Supplementary Note: Sequential substitutions in a minibinder modelled against a DUF2384 domain-containing protein

A tryptophan on a helix is the most distinctive feature of the site considered here, which belongs to a DUF2384 domain-containing protein from Shewanella. A second tryptophan lies on the same face, and a proline-rich loop borders it. The binder is an 84-residue minibinder. Both the structures and the binding outcomes described below were computed from models, and none has been measured.

Target sequence: MVDVSKSRELLEKAIGQYFSENEKKYIYPLLLNWSGNADNIISWFENEPIPAFGNKTAKSLCGSGQAEQVIEYLKAIESGGFA

Starting binder sequence: SNEEEANEREIATLLNEVERLERAPELPSFKTLEEIKELLKEAKGLIDKYRGKISEEAFKHYSFRHKLALYDYKVLLRAQIAAQ

Here is the predicted structure of the unmutated complex.
Amino acid sequence: MVDVSKSRELLEKAIGQYFSENEKKYIYPLLLNWSGNADNIISWFENEPIPAFGNKTAKSLCGSGQAEQVIEYLKAIESGGFA
Amino acid sequence: SNEEEANEREIATLLNEVERLERAPELPSFKTLEEIKELLKEAKGLIDKYRGKISEEAFKHYSFRHKLALYDYKVLLRAQIAAQ
């Protein structure tokens, strides 16, 4: 069943290598609040094209050294998007 | 329930179409961007309307998808304006 500490552990295993500890302090609570389900977050990160970045996935961006762009994308979305 | 499933399908149909249009290989035309905008407005309306008529997990999932698609729409719109 959904357990917040288990969900954070699943995220850490799947996406943690791409972010610093300070970045994780921001993004993990944000993502879990939005989705509430680590599997949905991981599926998005790994599989869903991001049109704003040429249909690359978040995983592909992070793998090519652009994790900072993924962080900024999430920040922009959280602030209501238009800044 | 069958009603909850129908409500979810209605939301998903709109968001699936938005995502399809946004993920096309080429930058959407202004006409297509207007269609995307209208679909996003309709999807948001249904998500809000169906709160309590879909599971809380579904509400969060579709709200997440809507939030992402709305931001992507804004980026694509700016890109199209800049391309003029």

In the starting model, helix 3 of the binder supplied most of the interface. Its Phe64 lay against Trp34 and Trp44 of the target, Lys67 against Trp34 and Ile77, and Tyr71 against Tyr73, Ala76, Ile77 and Gly81. Asp72, Val75 and Leu76 faced the target loop around Pro51 and Ala52. From helix 1, binder Arg23 formed a salt bridge with target Glu48. Each trial was compared with the parent sequence, meaning the best design so far, which was replaced only when a variant was predicted to bind better.

Trial 1. Here F64L was predicted to lower binding by a wide margin, and the parent sequence was kept. Phe64, on helix 3, had packed against both Trp34 and Trp44 of the target. Leu64 kept only the Trp34 contact, and the hydrogen bond from binder Glu57 to target Asn37 also disappeared. The likely reason is that leucine, smaller and not aromatic, covers less of the tryptophan pair.

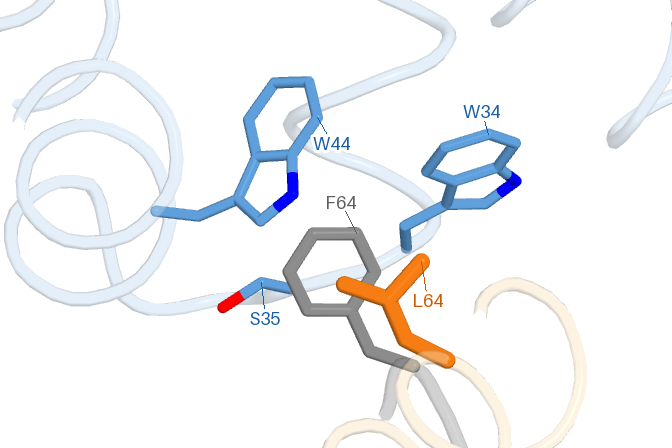
Close-up of F64L beside target residues Trp34, Ser35 and Trp44, with the old side chain in gray, the new one in orange and the target's residues in blue. Each close-up shows one of several predicted models, with close polar atoms joined by dashes; some don't hold up in repeat predictions, and the text doesn't count them.

Trial 2. For the binder in complex with the target, the R23M + K67S + D72N + R78E variant was predicted to be affinity-reducing, so it was not adopted. Met23 still touched Glu48 and Pro49 of the target and added Pro51, but it could not form the salt bridge. Ser67 lost Trp34 and kept only a marginal contact with Ile77, while Asn72 held its place and gained a hydrogen bond to the backbone of Ala52. Residue 78 touched nothing in either form. Lost charge pairing at 23 and lost bulk at 67 may both have contributed, but the trial cannot separate them.

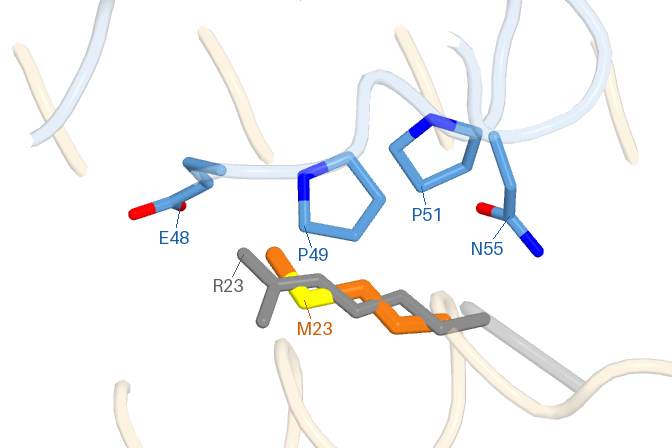
Close-up of R23M beside target residues Glu48, Pro49, Pro51 and Asn55.

Trial 3. Introduced alone into the parent sequence, R23F was predicted to produce a loss in binding to the target, and it was set aside. Arg23 had combined its salt bridge to Glu48 with packing on Pro49 and a hydrogen bond from its own backbone to Asn55. Phe23 packed against Glu48, Pro49 and Pro51, but both polar links were gone. An aromatic ring suits the prolines, yet it presumably cannot repay the charge of Glu48.

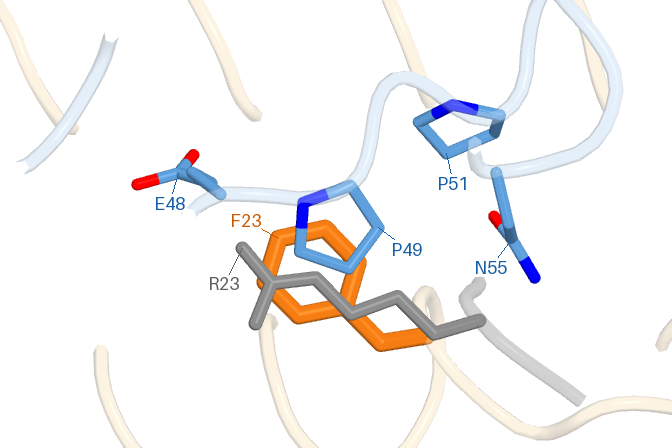
Close-up of R23F beside target residues Glu48, Pro49, Pro51 and Asn55.

Trial 4. When R23A + H61R + K67N + R78K was applied, contact with the target was expected to weaken greatly, and the parent sequence stood. The modelled complex was too uncertain for any new contacts to be read. In the parent sequence, Arg23 held Glu48, Lys67 covered Trp34 and Ile77, His61 only grazed Asn40, and Arg78 was not engaged. Shortening both 23 and 67 plausibly removed important anchoring, though the effect belongs to the set as a whole.

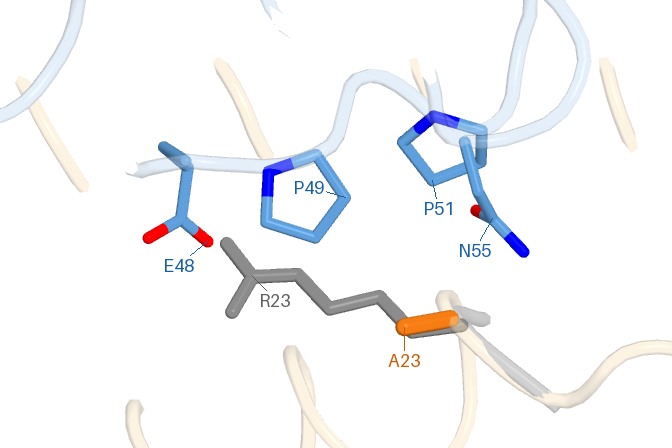
Close-up of R23A beside target residues Glu48, Pro49, Pro51 and Asn55.

Trial 5. The R23K + F64Y + K74W + V75L mutant was predicted to bind the target far less avidly than the parent sequence, which therefore remained in place. Again no dependable arrangement of the complex emerged. Lys23 keeps a positive charge opposite Glu48 and Tyr64 keeps an aromatic ring, so neither change is an obvious culprit. Lys74 had made only slight contact with target Gly80, and Val75 had packed on Ala52; bulkier side chains there may have fitted poorly. The contacts do not settle the matter.

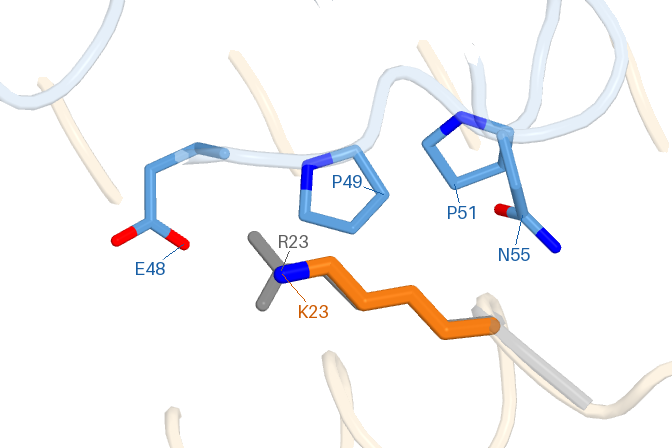
Close-up of R23K, laid onto the earlier design's pose, beside target residues Glu48, Pro49, Pro51 and Asn55.

Trial 6. Here Y71F was predicted to raise binding, and it was carried forward into a new parent sequence. Residue 71 sits on helix 3 against Tyr73, Ala76, Ile77 and Gly81 of the target, and Phe71 touched the same four residues as Tyr71 had. The tyrosine hydroxyl had made no recorded hydrogen bond to the target, so the gain may reflect the removal of a polar group from a largely apolar contact.

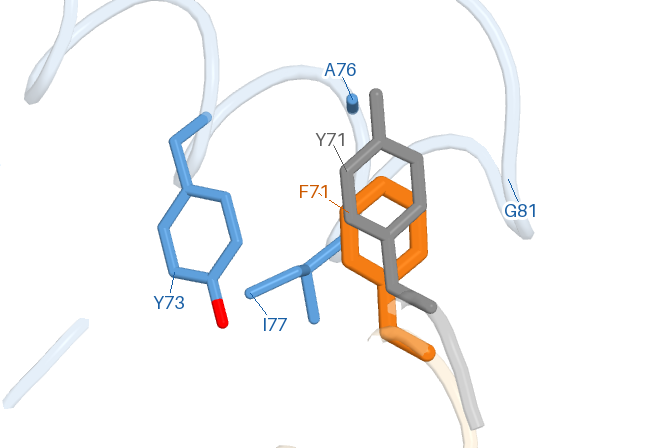
Close-up of Y71F beside target residues Tyr73, Ala76, Ile77 and Gly81.

Trial 7. For the binder in complex with the target, the E22L + F71M + D72Y + L76V variant was predicted to be strongly affinity-reducing, and the parent sequence was retained. No reliable contacts could be assigned to it. Before the change, Phe71 packed on the Tyr73 to Gly81 surface, Asp72 hydrogen-bonded to Tyr73 and touched Pro51, Leu76 also met Pro51, and Glu22 merely brushed it. Replacing compact, acidic Asp72 with a large ring is one plausible cause among four.

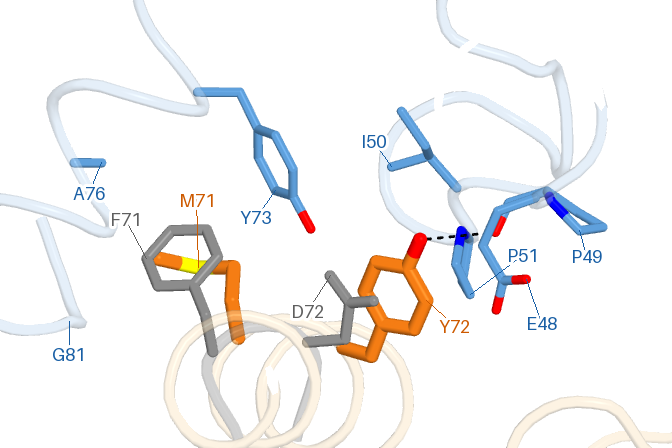
Close-up of F71M and D72Y beside target residues Glu48, Pro49, Ile50, Pro51, Tyr73, Ala76 and Gly81.

Trial 8. Introduced into the parent sequence, N16D + L39K + H61K + A79R was predicted to produce a gain in binding to the target, and all four substitutions were carried forward. Residues 16 and 39 touched no target residue before or after. Lys61 still packed on target Asn40 but lost the hydrogen bond His61 had made. Arg79 packed on Ala52 and hydrogen-bonded to its backbone, where Ala79 had reached nothing. That added reach may have helped, although the gain belongs to the combination.

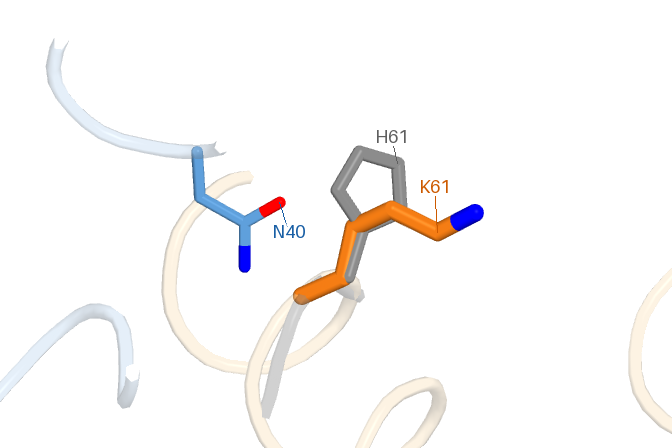
Close-up of H61K beside target residue Asn40.

Trial 9. When K61M + F64W + F71Y + L77F was applied, contact with the target was expected to weaken, so the parent sequence did not change. Trp64 kept Trp34, Ser35 and Trp44 of the target and reached Leu31, but lost Asn40, which Met61 also met only marginally. Tyr71 retained its neighbours, and residue 77 faced away from the target throughout. Binder Lys67 lost Ile77 and Leu76 lost Pro51. The larger indole may have disturbed the neighbouring packing, though no single substitution can be blamed.

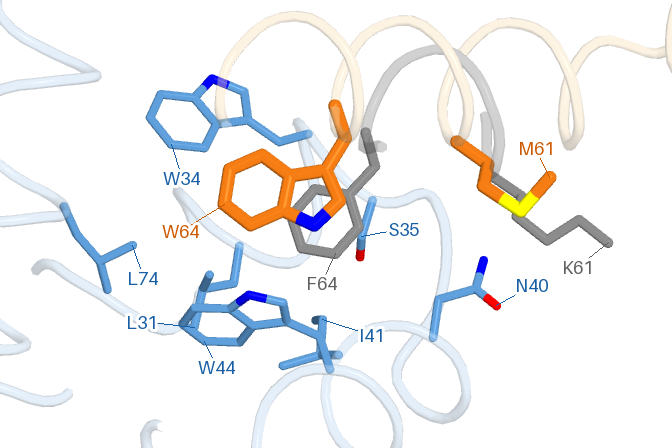
Close-up of F64W and K61M beside target residues Leu31, Trp34, Ser35, Asn40, Ile41, Trp44 and Leu74.

Trial 10. The R23Q + L70A + F71Q + R79A mutant was predicted to bind the target about as well as the parent sequence, which was kept. Gln23 replaced the salt bridge to Glu48 with a hydrogen bond, and preserved both the Pro49 packing and the backbone link to Asn55. Gln71 still lay on Tyr73, Ala76 and Ile77, while Ala79 lost Ala52. Residue 70 made no contact in either form. Glutamine's polarity and length probably let it stand in for arginine at 23, within this set.

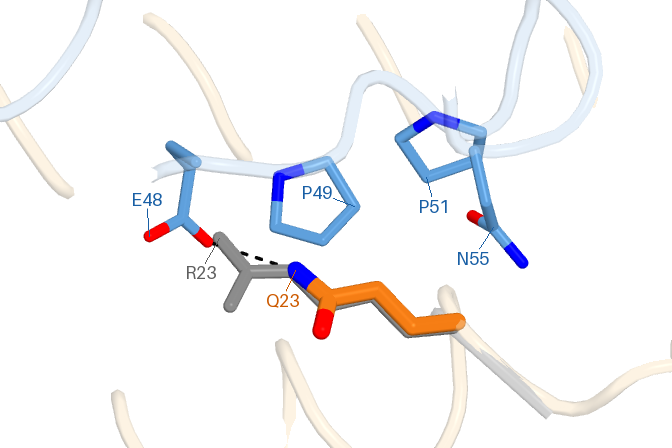
Close-up of R23Q beside target residues Glu48, Pro49, Pro51 and Asn55.

Trial 11. Here K41E + I47L + K61H + F71E was predicted to lower binding, and it was not adopted. Residues 41 and 47, on helix 2, lay away from the target. His61 made weaker contact with Asn40 than Lys61 had, and Glu71 touched the same Tyr73, Ala76 and Ile77 as Phe71. A negative charge set against apolar Ala76 and Ile77 is a plausible cost, but one shared with the other changes.

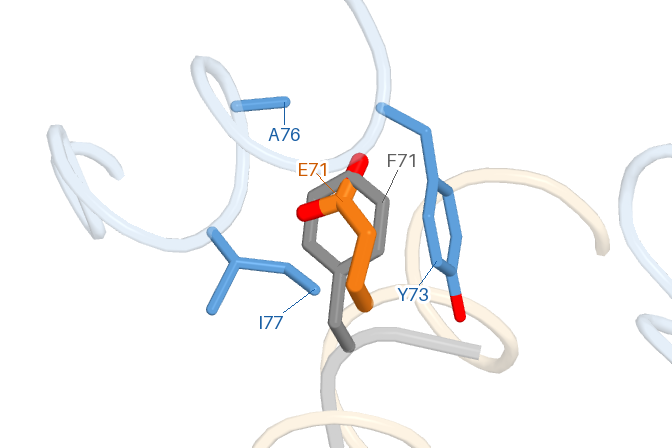
Close-up of F71E beside target residues Tyr73, Ala76 and Ile77.

Trial 12. For the binder in complex with the target, the R23N + L68F + D72F + R79M variant was predicted to be strongly affinity-reducing, leaving the parent sequence in place. The model gave no trustworthy new contacts. The set replaced Arg23 at Glu48, Leu68 at Trp44, Asp72 at Tyr73 and Pro51, and Arg79 at Ala52. Losing charged groups at three of these positions may explain much of the damage, but their shares are unknown.

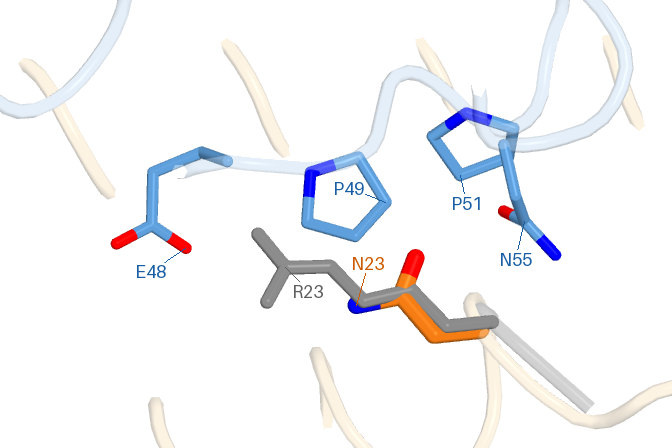
Close-up of R23N, laid onto the earlier design's pose, beside target residues Glu48, Pro49, Pro51 and Asn55.

Trial 13. Introduced alone into the parent sequence, A6E was predicted to produce no net change in binding to the target, and it was not carried forward. Residue 6, on helix 1, touched no target residue as alanine or as glutamate. Its distance from the interface probably accounts for the result.

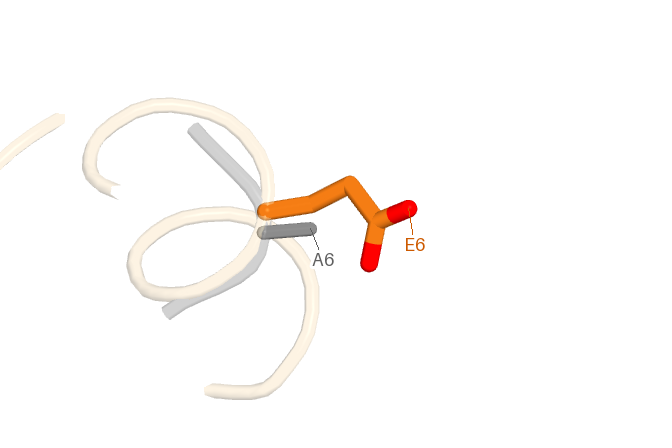
Close-up of A6E, with no target residue close enough to be drawn.

Trial 14. When K39L + K61H + L70F + F71E was applied, contact with the target was expected to weaken, and the parent sequence was retained. His61 packed on Asn40 and hydrogen-bonded to it, and Phe70 found a new contact with target Phe82. Glu71 kept Tyr73, Ala76 and Ile77, whereas binder Leu76 lost Pro51. Residue 39 remained unengaged. The acidic group at 71 is again a reasonable suspect, since the new contacts did not bring a predicted gain.

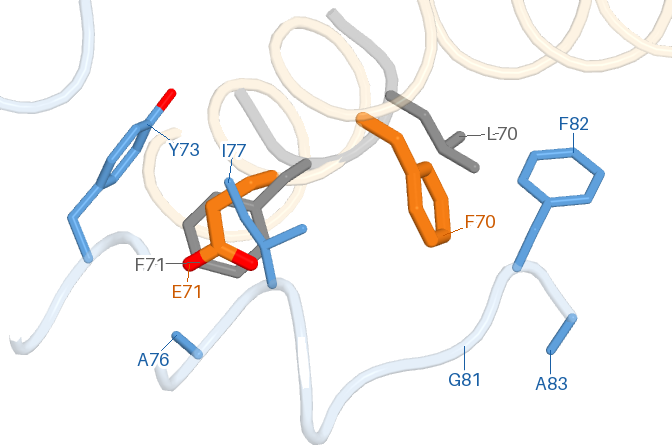
Close-up of F71E and L70F beside target residues Tyr73, Ala76, Ile77, Gly81, Phe82 and Ala83.

Trial 15. The K31A + E42Q + E57A + F71Q mutant was predicted to bind the target much as the parent sequence did, so no replacement was made. Residues 31 and 42 had no target contact, and Glu57 had only grazed Asn37. Gln71 held the same three neighbours as Phe71. Elsewhere, Lys61 lost Asn40 and Leu76 lost Pro51, while Phe64 gained Leu31. An uncharged polar side chain at 71 appears tolerable in this setting.

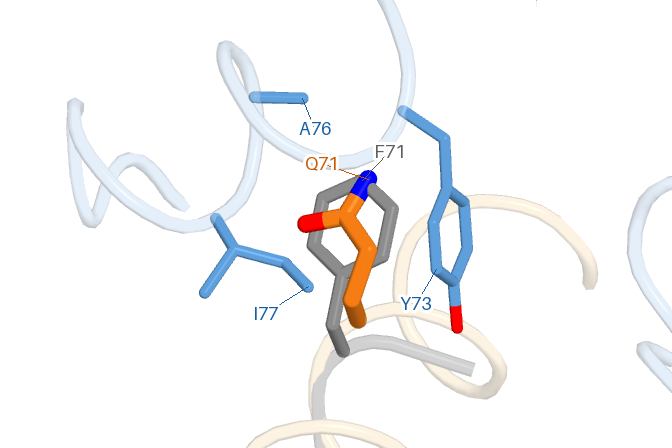
Close-up of F71Q beside target residues Tyr73, Ala76 and Ile77.

Trial 16. Here A24G + K61E + F71M + R79L was predicted to lower binding severely, and the parent sequence stood. Gly24, in the loop after helix 1, gained a backbone hydrogen bond to target Asn55, and Met71 kept its neighbours and added Gly81. Against this, Glu61 met Asn40 only weakly, and Leu79 lost Ala52. These modest differences do not clearly explain so large a drop.

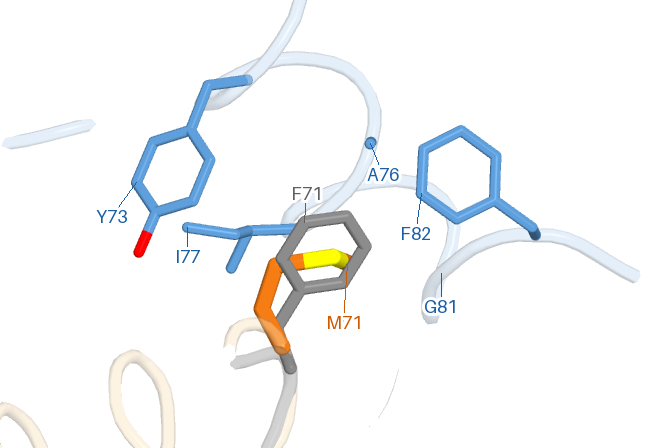
Close-up of F71M beside target residues Tyr73, Ala76, Ile77, Gly81 and Phe82.

The best design overall was therefore the product of trial 8, carrying Y71F + N16D + L39K + H61K + A79R relative to the start. It was predicted to bind far better than the starting sequence.

Final binder sequence: SNEEEANEREIATLLDEVERLERAPELPSFKTLEEIKEKLKEAKGLIDKYRGKISEEAFKKYSFRHKLALFDYKVLLRRQIAAQ

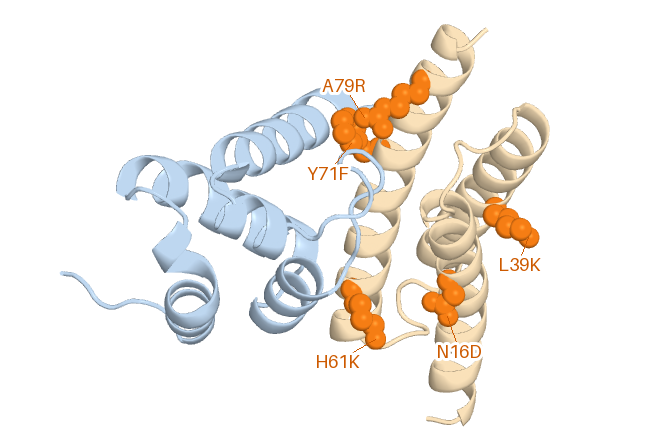
The whole final complex, with the target in pale blue, the binder in pale orange and the side chains that differ from the start shown as orange spheres.

What this target wants from a binder, as far as the predictions go, is an aromatic and apolar helix face flanked by well-placed polar groups. At binder position 64, they favor phenylalanine against Trp34 and Trp44; leucine alone was costly, and the sets containing tyrosine or tryptophan also fell. At 71, phenylalanine beat tyrosine directly. Glutamine appeared only in neutral sets, whereas glutamate and methionine appeared only in losing ones, so an acidic group is best avoided there.

At 23, the predictions favor arginine facing Glu48, with glutamine a possible substitute; phenylalanine alone was worse, and hydrophobic contact with the prolines did not compensate. Asp72 and Lys67 are best left in place, because every set that altered either one lost binding, though neither was tested alone. Lysine at 61 and arginine at 79 came with a gain, but arginine's value is uncertain, since alanine at 79 occurred in a neutral set. Position 6, remote from the target, offered no predicted benefit when changed to glutamate.